The target is a ChsH2 C-terminal OB-fold domain-containing protein from Bacillales. Its site spans strands, loops and a short helix, mixing hydrophobic and charged side chains.

Target sequence: MAMVQVYECTQCEKKFAQQKWICPKCKNTEFHIKEVSGEGKVFSFTTIHVSSQEFSHLTPYSVALVDLQDGVRLTGRIMEKVEINDKVKCISNEDNTFVFEKISGIAGN

The binder is a nanobody, starting from: QVQLQESGGGLVQAGGSLRLSCAASGSISANSVEGWYRQAPGKEREFVAAIIFRVITRYADSVKGRFTISRDNAKNTVYLQMNSLKPEDTAVYYCAVLDLLNPSRSYWGQGTQVTVSS

Predicted structure:
């Protein structure tokens, strides 16, 4: 499981998946980078199909909003069918791209 | 703009091994499909193996257990390790990249010949 890097406001401790210049909650301008658990739950999803003839068999995949256990919501990619409330874990977070797979009893990669 | 160059093809006896390389000249984001395809004379190009999002691997049924795809991020290079080669693996092997952020764009190498003698 890959950890997820978040930006935590140094004053109110609100966490964000994206870098902020000013905390929208308390107006503080300083943040730490913190690693949090990559476990979460599917909040919503959409299915992406690629129309390229050569690659269509490697899609579709899901793009999902994932609620992490610490309360941060982020966008991830999942190469399997998902439903709302499915439990997932992050397996990669390189290049600002989060990749998830299902947890427990469902075959993953 | 990405340019792909395959290498590592050649002539090998059945049961042998080859390792193909696909070097990319340009940045390939993690939002990508990086794959190997092959085409034998008189046949349609067929899927062999892919890495998706730099972490998820997929294989055609005909090569599972014999071929392994991998990626070296520092060298921006994708490899296909081909073991237990059979005459039916004889083909021109192409590497290809699909940019999932711009899915109308795909990039293809020129191909490398693999010939497996019986």
């Amino acid at each position: 499981m890959a950890m997820v890097q978040v930006y935590e406001c140094t004053q109110c401790e609100k966490k964000f998946a994206q870098q902020k210049w000013i905390c929208p909650k308390c107006k503080n301008t300083e943040f730490h980078i913190k690693e949090v658990s990559g476990e979460g739950k599917v909040f919503s999803f959409t299915t992406i199909h690629v129309s390229s003839q050569e690659f269509s068999h490697l899609t579709p995949y899901s793009v999902a909003l994932v609620d992490l256990q610490d309360g941060v919501r982020l966008t991830g990619r999942i190469m399997e069918k998902v439903e709302i409330n499915d439990k997932v874990k992050c397996i990669s977070n390189e290049d600002n791209t989060f990749v998830f797979e299902k947890i427990s009893g469902i075959a993953g990669n | 703009q990405v340019q792909l160059q395959e290498s590592g093809g050649g002539l090998v006896q059945a049961g042998g091994s080859l390792r193909l390389s696909c070097a990319a000249s340009g940045s390939i984001s993690a939002n990508s499909v990086e794959g190997w395809y092959r085409q034998a004379p008189g046949k349609e190009r067929e899927f062999v193996a892919a890495i998706i999002f730099r972490v998820i691997t997929r294989y055609a049924d005909s090569v599972k257990g014999r071929f392994t795809i991998s990626r070296d991020n520092a060298k921006n290079t994708v490899y296909l390790q081909m073991n237990s080669l059979k005459p039916e693996d004889t083909a021109v092997y192409y590497c290809a990249v699909l940019d999932l952020l711009n899915p109308s764009r795909s990039y293809w190498g020129q191909g490398t010949q693999v010939t497996v003698s019986s």

Numbering runs sequentially along each chain, not by an antibody scheme, and all mutations are in the binder. Every structure and outcome here is computed rather than measured.

## Round 1

What do F53I, R54N and I56W do to binding? In CDR2, Phe53 touches target Tyr61, Arg77, Met79 and Val99, Arg54 pairs with target Glu94, and Ile56 meets target Met79 and Val99.

Predicted binding becomes much weaker, so the start remains the working design. No reliable pose emerges to show which mutation is responsible.

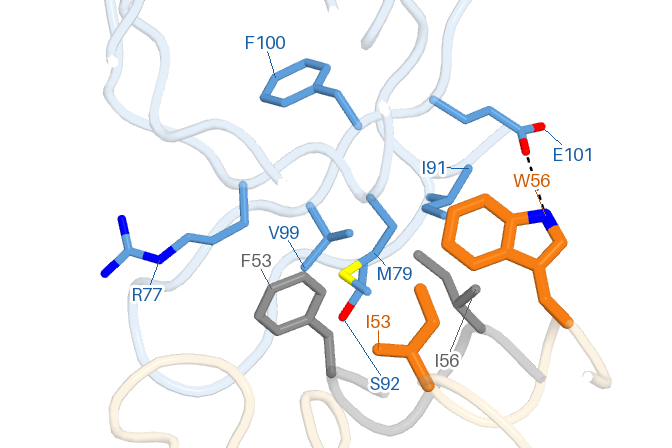
I56W and F53I near target Arg77, Met79 and Val99, with old side chains gray, new ones orange and target residues blue. Throughout, dashed lines are the polar contacts of just the one model drawn; the description keeps to bonds found in a majority of the models.

## Round 2

Should we expect S29T and L100I to improve the binder? Ser29 in CDR1 grazes target Asp95, and Leu100 in CDR3 rests against target Tyr61.

Yes, improvement is expected, and both are kept. Thr29 stays peripheral, while Ile100 reaches target Leu58, Tyr61 and Met79, and binder Ala30 gains target Glu94 and Asp95. Isoleucine's branching may fit the hydrophobic patch better, though neither mutation is tested alone.

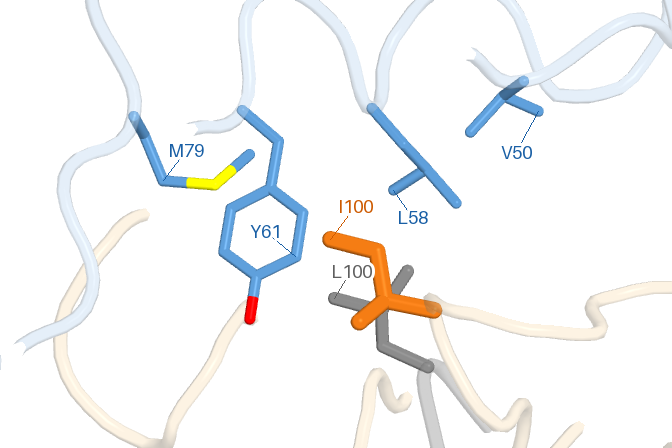
L100I beside target Leu58, Tyr61 and Met79.

## Round 3

Do R54S and R58Q compromise binding? In CDR2, Arg54 forms a salt bridge with target Glu94, and Arg58 hydrogen-bonds to the target backbone at His57 and Met79.

Yes, predicted binding falls sharply. Ser54 has no stable partner, and Gln58 engages only target His57. Losing positive charge and arginine's reach probably contributes.

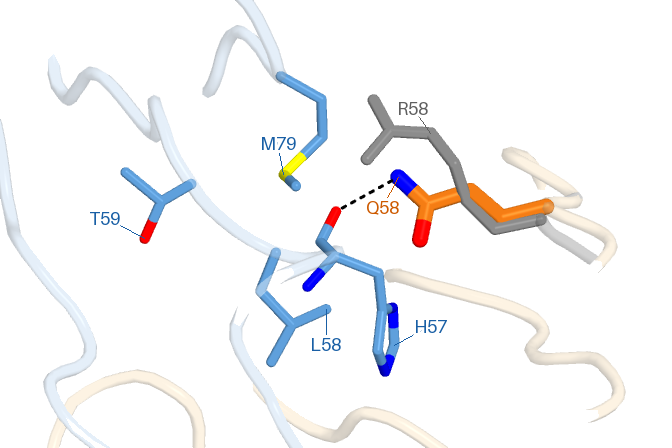
R58Q near target His57 and Met79.

## Round 4

What follows from A50N, R54T and R58F? Ala50 in CDR2 brushes target His57, while the arginines hold target Glu94 and the backbone of His57 and Met79.

Modelled binding is far weaker. The pose is uncertain, so removal of both arginines is only a plausible cause.

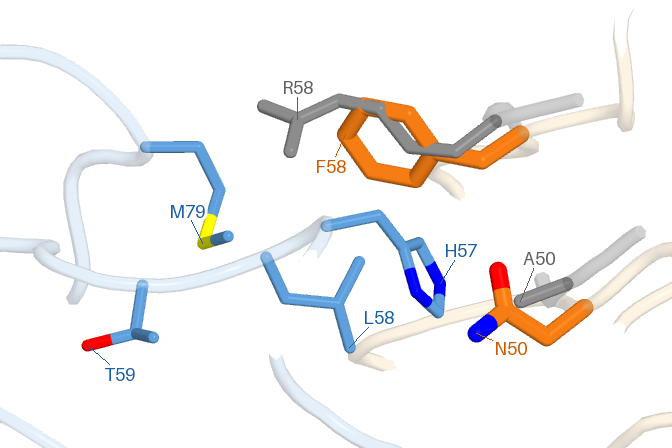
R58F and A50N near target His57, Leu58 and Met79.

## Round 5

Would T29S, L98F and L101F improve the binder? Thr29 skims target Asp95, while CDR3's Leu98 and Leu101 touch target Phe55 and Ile48, respectively.

No, expect a large decline. Phe98 adds target Leu58, but Phe101 trades target Ile48 for Tyr61 and Arg77. Binder Phe53, Arg58 and Trp108 lose contacts, suggesting that the bulkier rings disturb the surrounding fit.

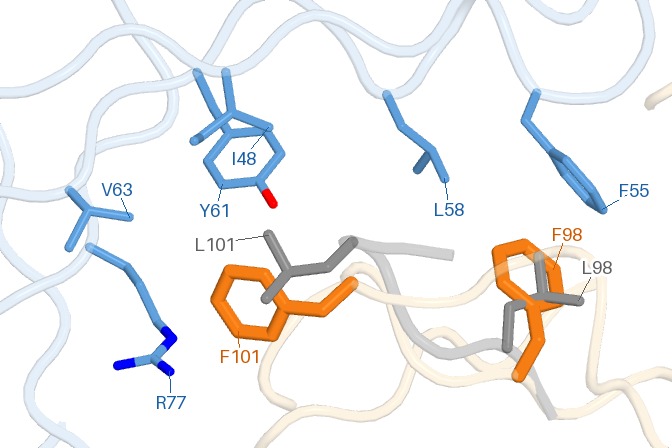
L101F and L98F among target Ile48, Phe55 and Tyr61.

## Round 6

Do A30D and N31K weaken binding? In CDR1, Ala30 lies against target Glu94 and Asp95, and Asn31 lightly touches target Arg77 and Thr97.

No, the prediction roughly matches the working design, which stays in place. Neither new residue holds a contact, and binder Arg54 loses its salt bridge. The contacts do not explain why this costs so little.

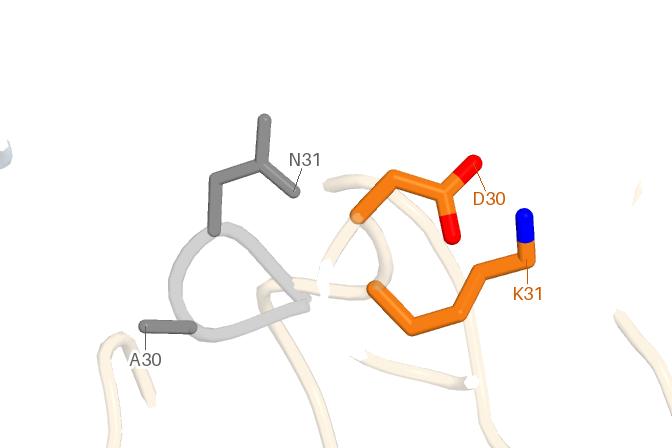
A30D and N31K, with the old binder laid onto the new pose and no target residue close enough to draw.

## Round 7

How do N31G, L101M and P103V affect binding? Asn31 grazes target Arg77 and Thr97, while CDR3's Leu101 and Pro103 meet target Ile48 and Phe55, respectively.

Predicted binding strengthens, and all three join the working design. Met101 and Val103 keep the same partners, and the Gly31 backbone hydrogen-bonds to target Arg77. Glycine's flexibility may allow that bond, but its contribution is not isolated.

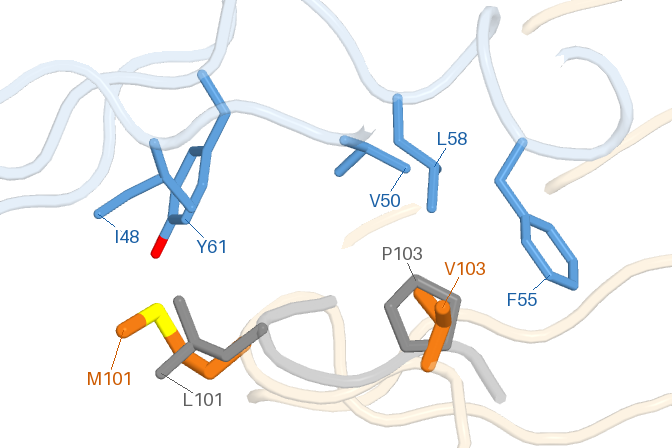
P103V and L101M near target Ile48, Val50 and Phe55.

## Round 8

Should R58Y and M101V help? Arg58 now bonds to the target backbone at His57, Thr59 and Met79, and Met101 touches target Ile48.

No, a steep decline is expected, with no dependable pose. Tyrosine probably cannot replace arginine's several hydrogen-bond donors, though the shorter valine may also matter.

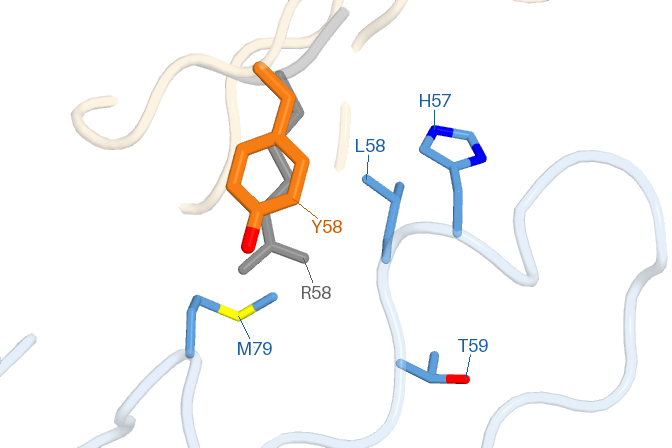
R58Y beside target His57, Thr59 and Met79.

## Round 9

Do F53D and I56Y compromise binding? Phe53 sits among target Tyr61, Arg77, Met79 and Val99, and Ile56 against target Met79 and Ile91.

Yes, severely, according to the prediction. Asp53 hydrogen-bonds to target Tyr61 and pairs with Arg77, while Tyr56 bonds to the target's Phe100 backbone. These gains may not repay the cost of burying a charge in place of an aromatic ring.

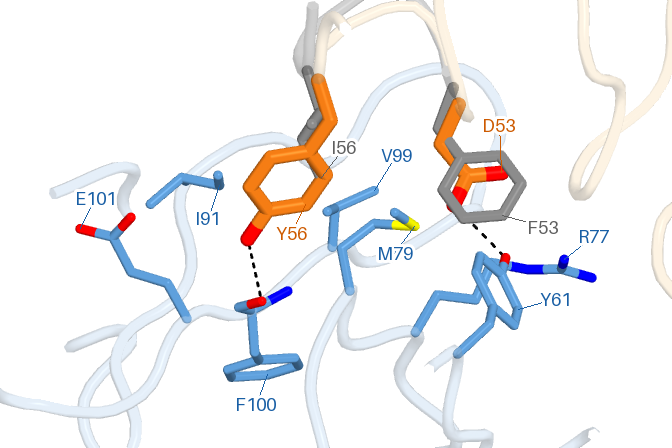
F53D and I56Y among target Tyr61, Arg77, Met79 and Phe100.

## Round 10

What consequence do A50S, S104E and S106T have? Ala50 only brushes target His57, and CDR3's Ser104 and Ser106 have no stable target partners.

Computed binding becomes stronger, and all three are carried forward. Ser50 hydrogen-bonds to target His57, Thr106 meets target Phe55, and Glu104 stays free. The added hydroxyl and extra packing plausibly outweigh hydrogen bonds lost elsewhere.

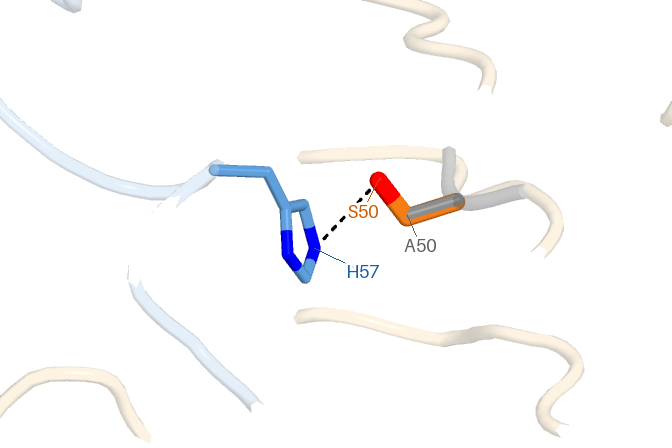
A50S beside target His57.

## Round 11

Can we expect a gain from I56G, R58W and T106F? Ile56 touches target Met79 and Ile91, Arg58 holds the target backbone, and Thr106 meets target Phe55.

No, expect much weaker binding. With no trustworthy pose, lost packing at position 56 and lost hydrogen bonds at 58 are only possible reasons.

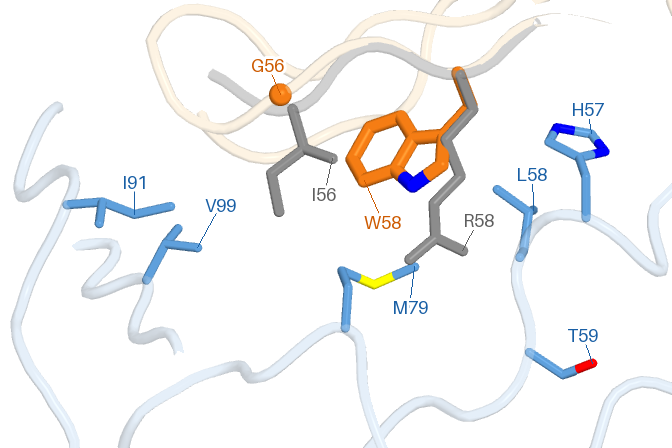
R58W and I56G, laid onto the earlier design's pose, near target His57, Met79 and Ile91.

## Round 12

Is binding harmed by F53P, I100V and M101R? Phe53 and Ile100 share target Tyr61 and Met79, and Met101 covers target Ile48.

Yes, the predicted loss is large, and the binder cannot be placed reliably. Two smaller side chains and a new charge probably suit this hydrophobic surface poorly.

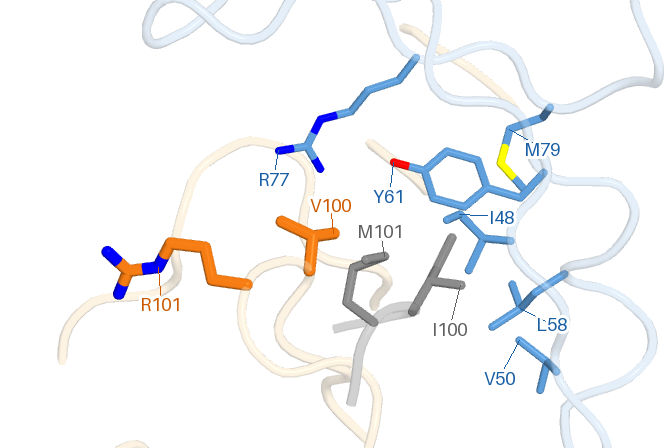
I100V and M101R, laid onto the earlier design's pose, near target Ile48, Tyr61 and Met79.

## Round 13

What happens with R58T, I100W and T106M? Arg58 bonds to the target backbone, Ile100 contacts target Leu58, Tyr61 and Met79, and Thr106 touches target Phe55.

Modelled binding weakens greatly, leaving no clear pose. Threonine may be too short to reach the backbone, and tryptophan too large for the patch.

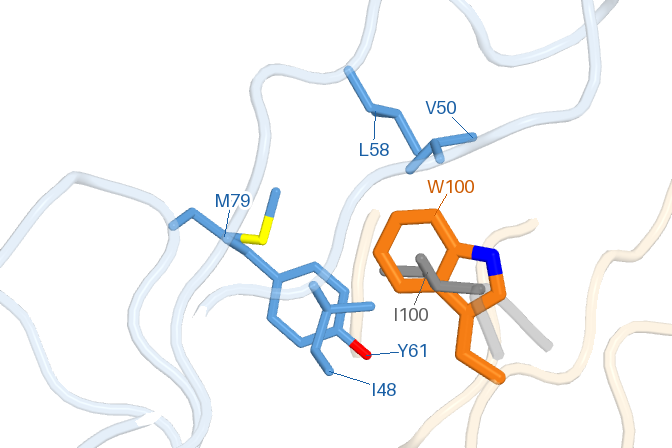
I100W among target Leu58, Tyr61 and Met79.

## Round 14

Would G31V, S50G and F53D be an improvement? Gly31 bonds to target Arg77, Ser50 bonds to target His57, and Phe53 lies in the patch around target Met79.

No, a large decline is predicted. Val31 and Gly50 lose their bonds, Asp53 makes only a hydrogen bond to target Tyr61, and binder Ala30 disengages. As in round 9, losing the ring is a likely contributor.

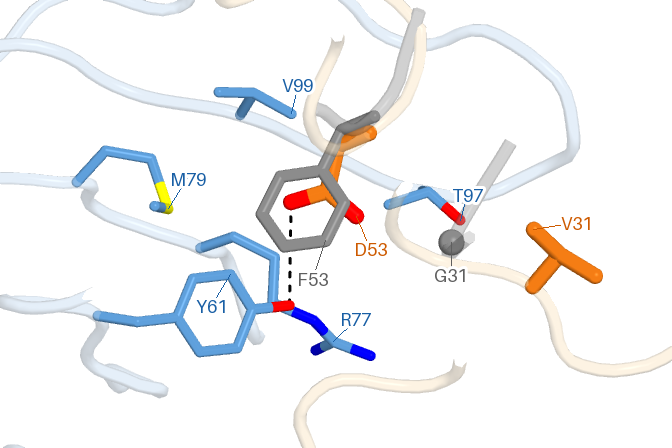
F53D and G31V near target Tyr61, Arg77 and Thr97.

## Round 15

Do A30S, R54H and I56M compromise binding? Ala30 touches target Glu94, Asp95 and Thr97, Arg54 pairs with both acids, and Ile56 meets target Met79 and Ile91.

Yes, predicted binding is weaker. Ser30 adds hydrogen bonds and Met56 gains target Val99, but His54 scarcely reaches target Glu94. Mostly neutral histidine forfeits the salt bridges, a possible cause, although round 6 tolerates losing one.

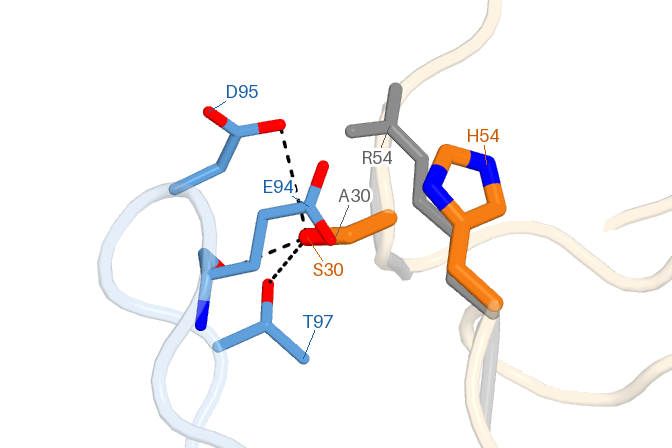
A30S and R54H beside target Glu94, Asp95 and Thr97.

## Round 16

How does binding respond to G31Y and M101F? The Gly31 backbone bonds to target Arg77, and Met101 rests on target Ile48.

It is predicted to become far weaker. Tyr31 lies against target Arg77 and Thr97 without the backbone bond, and Phe101 touches target Ile48, Tyr61 and Val63. The rings add contacts but may crowd the interface.

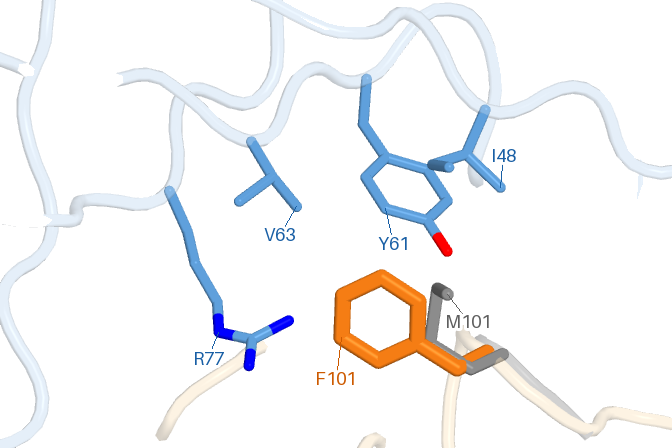
M101F among target Ile48, Tyr61 and Val63.

## Round 17

Should A30Q, S50G and I100Q improve the binder? Ala30 adjoins the target's acidic loop, Ser50 bonds to target His57, and Ile100 contacts target Leu58, Tyr61 and Met79.

No, expect a large decline, with no credible pose. Possible causes include the lost hydroxyl and a polar amide on the hydrophobic patch.

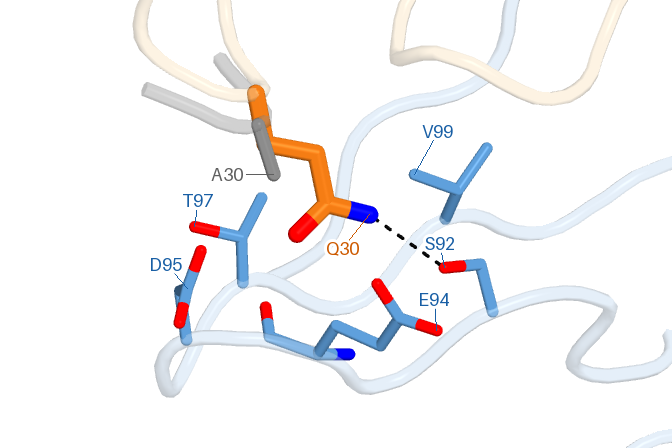
A30Q near target Glu94, Asp95 and Thr97.

## What this target wants

The best design comes from round 10 and is predicted to bind far better than the start. It carries S29T, N31G, A50S, L100I, L101M, P103V, S104E and S106T.

Final sequence: QVQLQESGGGLVQAGGSLRLSCAASGSITAGSVEGWYRQAPGKEREFVASIIFRVITRYADSVKGRFTISRDNAKNTVYLQMNSLKPEDTAVYYCAVLDIMNVERTYWGQGTQVTVSS

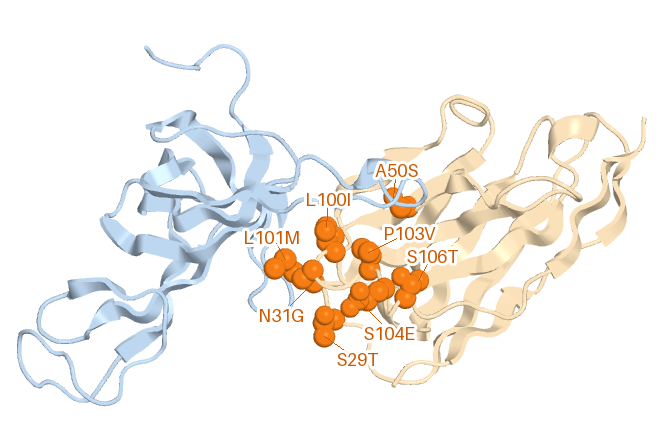
The final complex, with the target pale blue, the binder pale orange and side chains that differ from the start as orange spheres.

The predictions favor a hydrophobic center, with aromatic Phe53 and aliphatic Ile56 and Ile100 around target Met79. They also favor flexible Met101 on target Ile48, and modestly sized Leu98, Val103 and Thr106 around target Phe55. The preferred polar contacts join Arg58 to the target backbone, Arg54 to target Glu94 and Asp95, Ser50 to target His57, and the Gly31 backbone to target Arg77.

The predictions disfavor replacing Phe53 or either arginine, and placing rings at binder positions 31, 56, 98, 100 or 101, even where contacts multiply. Because the mutations come in groups, each single-position preference remains an inference.